User: The target is a fungal DUF423-domain-containing protein: MASPFWLTGTLLGASSVAFGAFGAHGLKSRGLAPEKIASWQTAAHYQLVHSVALLVAEQAAPKNVWAKSLFTAGITMFSGSIYLLTLDGQTFKPLGPVTPVGGLCLIAGWLALAFGSRGRVVGL

The starting nanobody is: QLQLVESGGGLVQPGGSLRLSCAASGFGFEFYTMAWVRQPHGKGLEYIATISALGLNTWYSDSVKGRFTISRDNAKNTLYLQMNSLKPEDTAMYYCARLEDYDDEDGIDYKGQGTQVTVSS

The two are predicted to dock like this:
Amino acid sequence: MASPFWLTGTLLGASSVAFGAFGAHGLKSRGLAPEKIASWQTAAHYQLVHSVALLVAEQAAPKNVWAKSLFTAGITMFSGSIYLLTLDGQTFKPLGPVTPVGGLCLIAGWLALAFGSRGRVVGL
Amino acid sequence: QLQLVESGGGLVQPGGSLRLSCAASGFGFEFYTMAWVRQPHGKGLEYIATISALGLNTWYSDSVKGRFTISRDNAKNTLYLQMNSLKPEDTAMYYCARLEDYDDEDGIDYKGQGTQVTVSS
Repeated sequence: MASPFWLTGTLLGASSVAFGAFGAHGLKSRGLAPEKIASWQTAAHYQLVHSVALLVAEQAAPKNVWAKSLFTAGITMFSGSIYLLTLDGQTFKPLGPVTPVGGLCLIAGWLALAFGSRGRVVGL
Repeated sequence: QLQLVESGGGLVQPGGSLRLSCAASGFGFEFYTMAWVRQPHGKGLEYIATISALGLNTWYSDSVKGRFTISRDNAKNTLYLQMNSLKPEDTAMYYCARLEDYDDEDGIDYKGQGTQVTVSS
């Protein structure tokens, strides 16, 4: 059975491609303002990049729970808040501060990966 | 092309009711917060009600709360305002407005031509 972080990373990666396609075609064809489409695309791009970072952390630093958790939380908060704010900005307005906090979680995830254990344990 | 076309205004006696409609076209109506604003003769614009893109959140000014109901039908690209218990002070030009809520800032992005509501005995 795949680990929860591996499954999470692959599913977030796949869904980021779907969300990016929706932004490029679905939102554009529905006449959404270019600024909102650009934000949506940033959210999809960050989701993709950090899903790959999560997969790298799972493969190369499997005991580094901080990096994996911070990437997961960061993707959810950063990209998730942008998606919801784009769909209904007034209803989800309280999520506005969640976006920068998610960004900080992503930054912290990279730092945790940089200073934590690296590489797999070979033969153990 | 972007259009907001209001209808349903008219002359009504105090205590009466009217239902305003706003037909939207040329943009993704379902992704925008919409509002009704009014302008009494010789005065500035007043926000009276707003409704979020999915219809999950509404706001009313104190002057109309409990008497007016904003609603939307995203399938028909139409915004509604049900006005009950109308008072002479509700007399104004009523406009359908699209709000800009990018970066959580509120502001009128586009406003229709308006429909006149007159409450008089």

All structures and effects on binding here are computed, not measured. Is the binder variant E30Y, T33V, D104Y likely to hurt the interaction?

Expert: Yes, it likely hurts it badly, and no reliable pose emerges. In the parent, E30 forms a salt bridge with target R30, T33 rests against target Q90, and D104 grazes target K93. This variant alone cannot show which substitution is responsible.

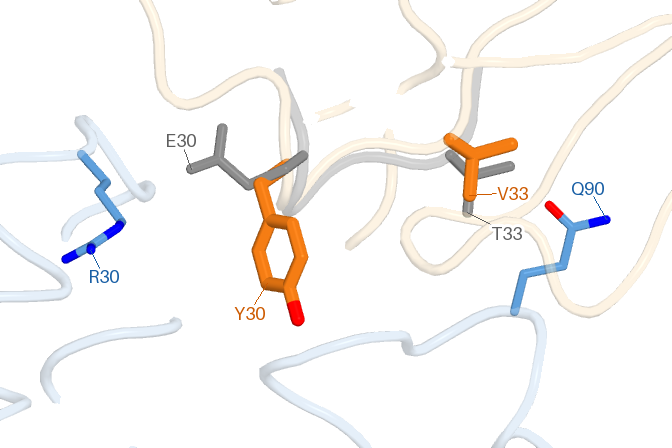
E30Y and T33V, with old side chains gray, new ones orange, and target R30 and Q90 blue. Throughout, dashed lines are the polar contacts of just the one model drawn; the text follows the consensus of the predictions, so the two can differ.

User: Could E30Y alone weaken the interaction?

Expert: Yes, it likely weakens it greatly, again leaving no dependable pose. Tyrosine has no negative charge to pair with target R30, which suggests that the salt bridge anchors the binder. The starting design remains the parent.

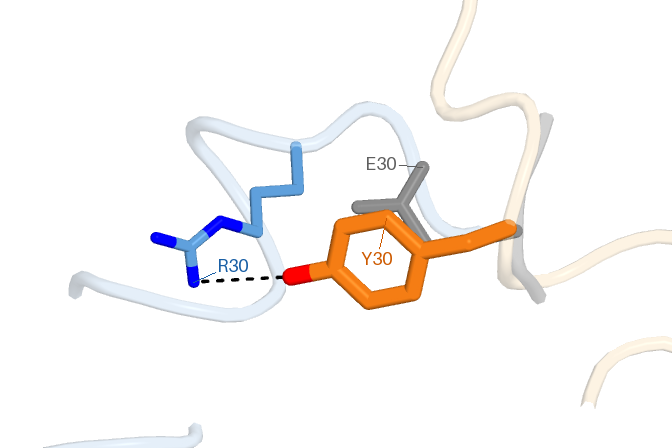
E30Y beside target R30.

User: How does binding shift, if at all, with L54N?

Expert: Predicted binding shifts sharply downward. Binder L54 lies against target D88 and hydrogen-bonds to it through the backbone, whereas the variant cannot be placed with confidence. Asparagine has the same backbone, so losing the nonpolar side chain is the probable cause.

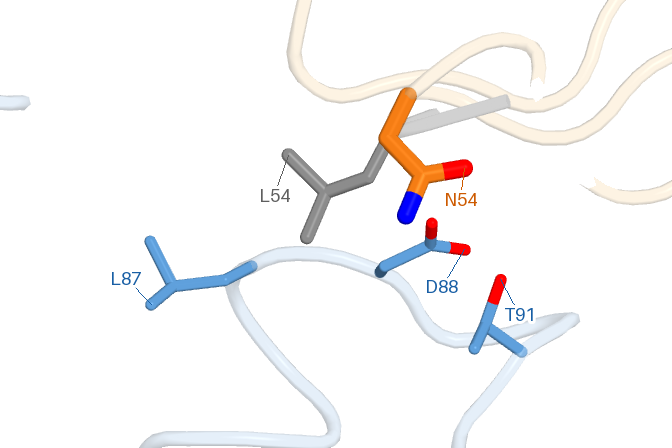
L54N with target L87, D88 and T91.

User: What happens to affinity when N57T is introduced?

Expert: Predicted affinity rises. Binder N57 simply leans on target T91, while threonine keeps that contact and adds a hydrogen bond, plausibly because its short side chain holds a hydroxyl at a suitable distance. Binder D101 also gains packing against target K36. This variant becomes the parent.

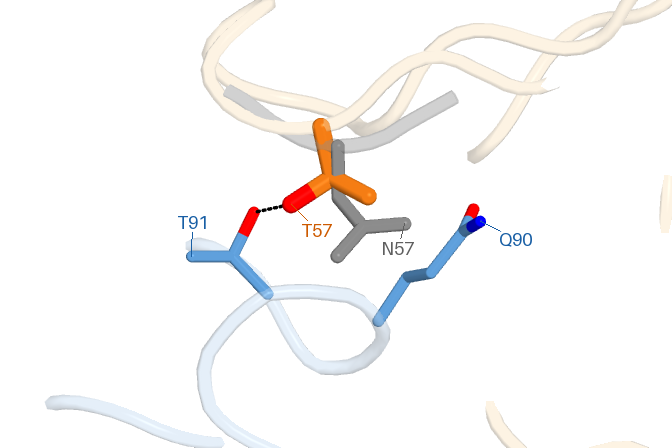
N57T with target Q90 and T91.

User: How is the thermodynamic favourability of binding affected by E30D?

Expert: It is essentially unaffected in the prediction. Aspartate is one carbon shorter but still forms the salt bridge with target R30, so charge seems to matter more than length. The parent keeps E30.

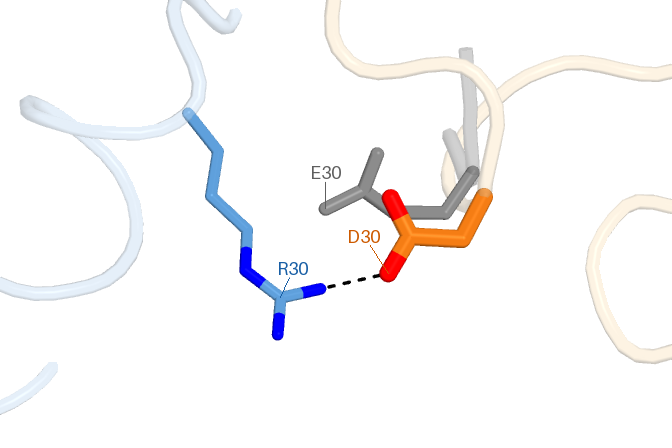
E30D beside target R30.

User: Do A53T, G55Y and L56E together strengthen or weaken the complex?

Expert: They weaken the modelled complex severely, and its arrangement becomes uncertain. In the parent, A53 sits against target D88, G55 skims it, and L56 contacts target T91. Added bulk may crowd this loop, and glutamate may repel D88, but these effects are not separated.

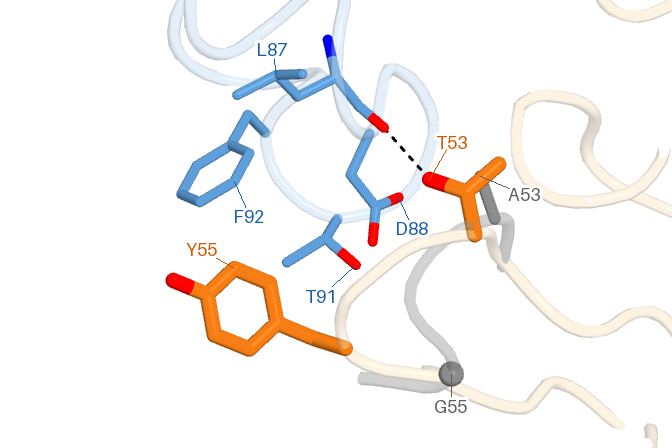
A53T and G55Y with target L87, D88, T91 and F92.

User: Is T33S likely to hurt the interaction?

Expert: No, it probably stays about the same. In the current parent, T33 hydrogen-bonds to target Q90, and serine does likewise, so threonine's methyl group appears dispensable. T33 stays.

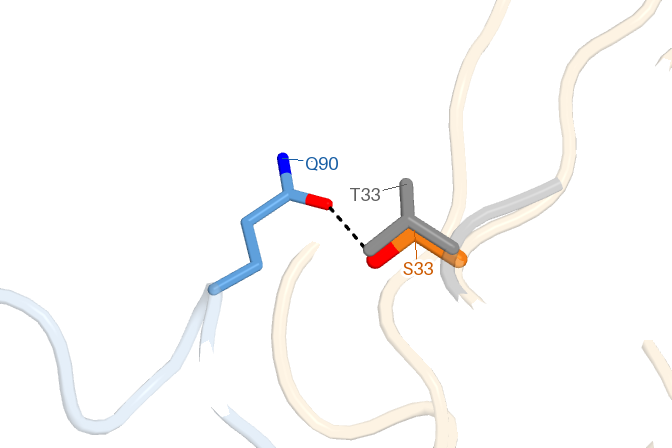
T33S beside target Q90.

User: Could F27G, T57Y and D106L together weaken the interaction?

Expert: Unlikely; they are predicted to strengthen it, and all three enter the parent. Binder Y57 trades the hydrogen bond and packing with target T91 for packing against target Q90. Binder L106 brushes Q90, where D106 had no consistent contact, and G27, like F27, only grazes target R30.

Elsewhere, the salt bridge to target K36 passes from binder D101 to E100, D101 loses its packing there, and the backbone of binder A53 regains a hydrogen bond to target D88. No single substitution can take the credit.

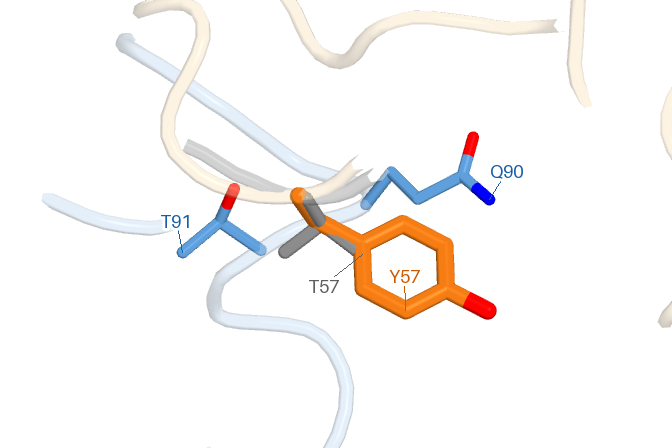
T57Y with target Q90 and T91.

User: How does binding shift with G27L, Y32N and L54F?

Expert: It shifts downward in the prediction. Binder Y32 lies against target L32 and hydrogen-bonds to the backbone of target A33, and the shorter asparagine keeps neither contact. The binder's new L27 meets target G31, F54 adds target L87 and F92 to its D88 contacts, and T33 and L106 settle against target Q90. The loss at position 32 may outweigh these gains, or the extra packing may itself fit poorly.

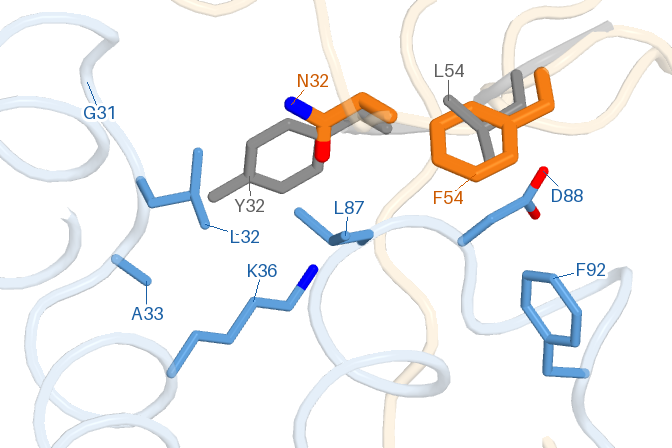
L54F and Y32N with target L32, A33, L87, D88 and F92 among the residues drawn.

User: What happens to affinity with E30Y, S52Y and G55H?

Expert: Expected affinity falls steeply, with no trustworthy pose. E30Y removes the charge facing target R30 and is already damaging alone. Binder S52 hydrogen-bonds to target D88 and T91 and touches Q90, while G55 lies just within reach of D88. Rings may not fit at these two positions, though their share of the loss is unknown.

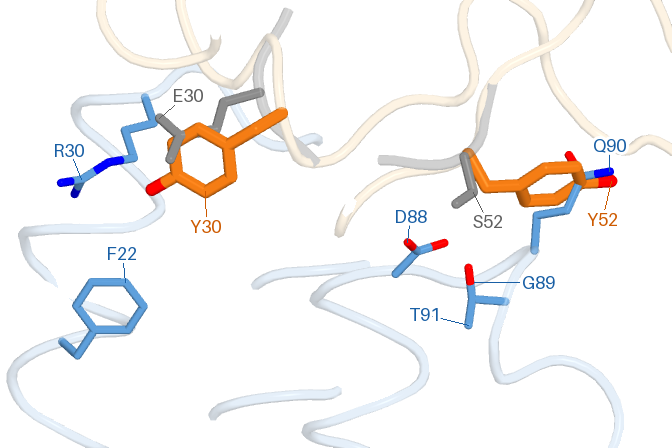
S52Y and E30Y laid onto the earlier design's pose, near target R30, D88, Q90 and T91.

User: How does L54Y affect the favourability of binding?

Expert: Computed favourability goes far down. Tyrosine retains leucine's packing and backbone hydrogen bond with target D88 and even reaches target L87, so the contacts do not explain the drop. A large ring with a polar tip may suit this spot less well than leucine does.

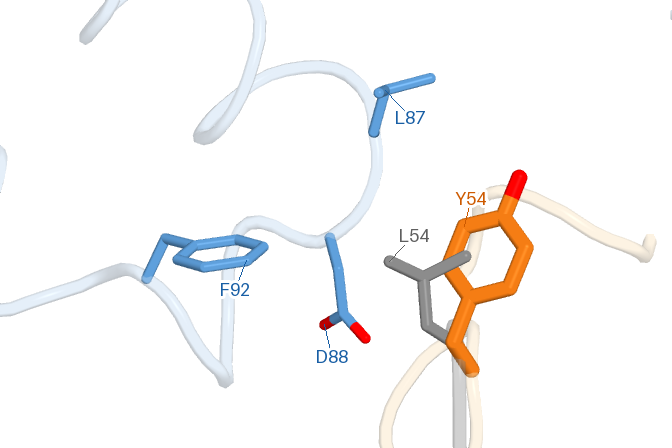
L54Y with target L87, D88 and F92.

User: Does Y32F strengthen or weaken the complex?

Expert: It is predicted to do neither appreciably, so Y32 stays. The ring still covers target L32, but without the hydroxyl it loses the hydrogen bond to target A33. Binder G28 also loses its backbone bond to target R30, and S52 and Y57 their packing with target Q90. In exchange, binder F31, T33 and L54 gain contact with target F22, Q90 and F92, respectively. The ring seems to matter more than its hydroxyl.

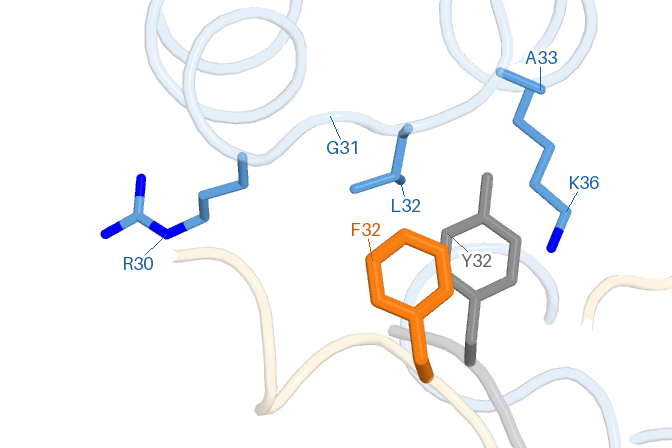
Y32F with target R30, G31, L32, A33 and K36.

User: Are Y32I, T33D and A53S together likely to hurt the interaction?

Expert: Yes, they likely hurt it a great deal, and no clear binding mode remains. In the parent, Y32 engages target L32 and A33, T33 bonds to target Q90, and A53 has packing and a backbone bond with target D88. Losing the ring or adding an acid near the D88 loop could each contribute.

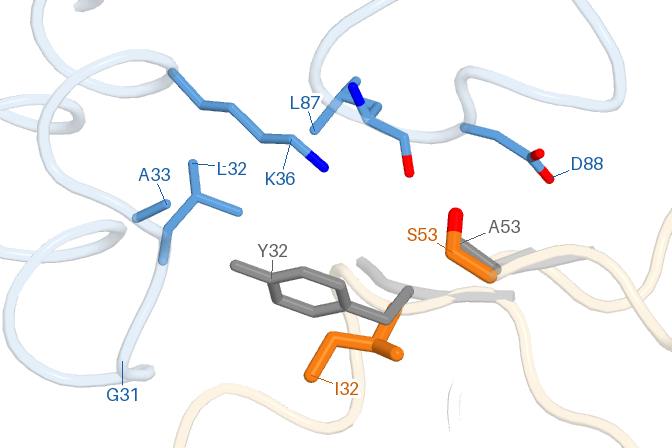
Y32I and A53S laid onto the earlier design's pose, near target L32, A33, L87 and D88.

User: Could G28T, L54Y and L56N weaken the interaction?

Expert: Yes, they likely weaken it drastically, leaving the pose unresolved. Binder G28 makes a backbone-to-backbone hydrogen bond with target R30, while L54 and L56 rest on target D88 and T91. Since L54Y is very costly alone, this says little about the other substitutions.

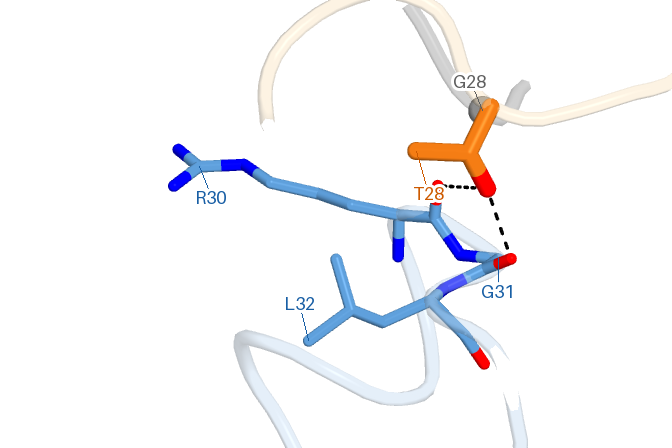
G28T with target R30, G31 and L32.

User: How does binding shift, if at all, with L56S?

Expert: Modelled binding shifts far downward. Serine replaces leucine's packing against target T91 with a hydrogen bond to it, and binder Y32 gains contact with target K36. Apparently neither makes up for the nonpolar surface that leucine buries.

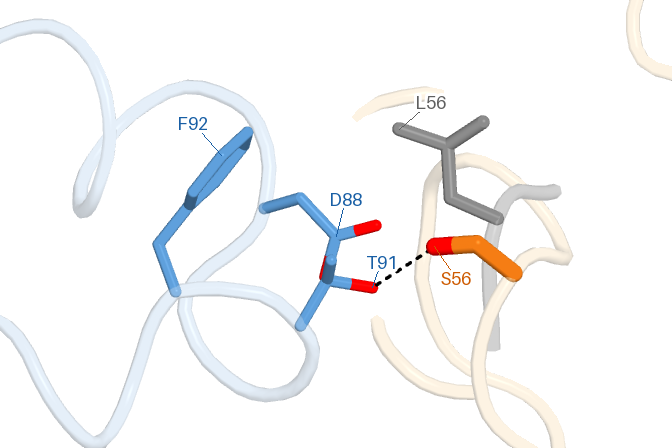
L56S with target D88, T91 and F92.

User: What happens to affinity when Y57T is introduced?

Expert: Predicted affinity rises, making this the new parent. Binder position 57 gives up packing against target Q90 and recovers the hydrogen bond to target T91. This suggests that the earlier gain from F27G, T57Y and D106L comes despite the tyrosine, through one or both of the other substitutions.

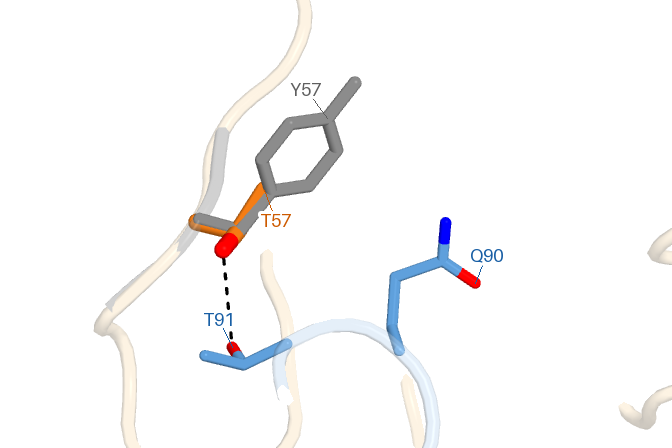
Y57T with target Q90 and T91.

User: How is the favourability of binding affected by G28R, F31N and L54F?

Expert: It is computed to drop sharply, with no convincing pose. Binder F31 nestles among target L27, R30, L32 and L87, a largely nonpolar patch that asparagine would probably fill poorly. However, G28 and L54, whose backbones bond to target R30 and D88, change too, so F31N cannot be singled out.

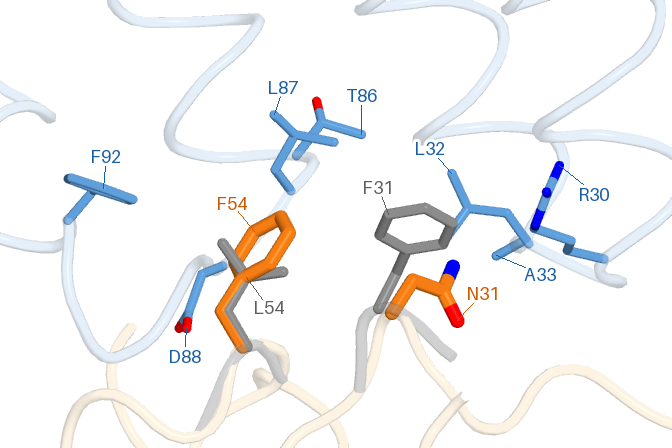
F31N and L54F laid onto the earlier design's pose, near target R30, L32, L87, D88 and F92.

User: Which design ranks highest overall?

Expert: The one carrying F27G, N57T and D106L relative to the start. It is predicted to bind far better than the starting design, with moderate confidence in the interface. Its sequence is: QLQLVESGGGLVQPGGSLRLSCAASGGGFEFYTMAWVRQPHGKGLEYIATISALGLTTWYSDSVKGRFTISRDNAKNTLYLQMNSLKPEDTAMYYCARLEDYDDELGIDYKGQGTQVTVSS

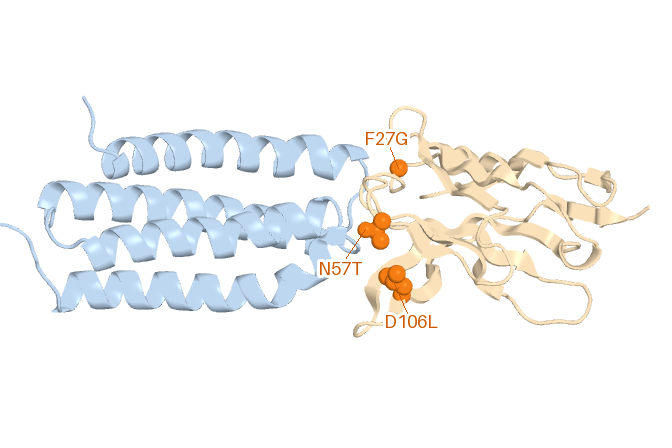
The final complex, with the target pale blue, the binder pale orange, and side chains that differ from the start as orange spheres.

User: What does this target want from a binder?

Expert: Around target R30 and L32, the predictions favour an acid at binder position 30, either glutamate or aspartate, and an aromatic ring at 32. Binder F31 fills the nonpolar patch, G28 pairs with the target backbone, and E100 forms a salt bridge with target K36, although none of these three is tested alone.

Along target D88 to T91, they favour leucines at binder positions 54 and 56 and a hydrogen-bonding threonine at 57. Threonine and serine serve equally at 33. Keeping 52, 53 and 55 small looks prudent, but that evidence comes only from combined substitutions, as does the support for G27 and L106.

The predictions argue against tyrosine at binder position 30, asparagine or tyrosine at 54, and serine at 56, even where the replacement offers an extra contact or a new hydrogen bond.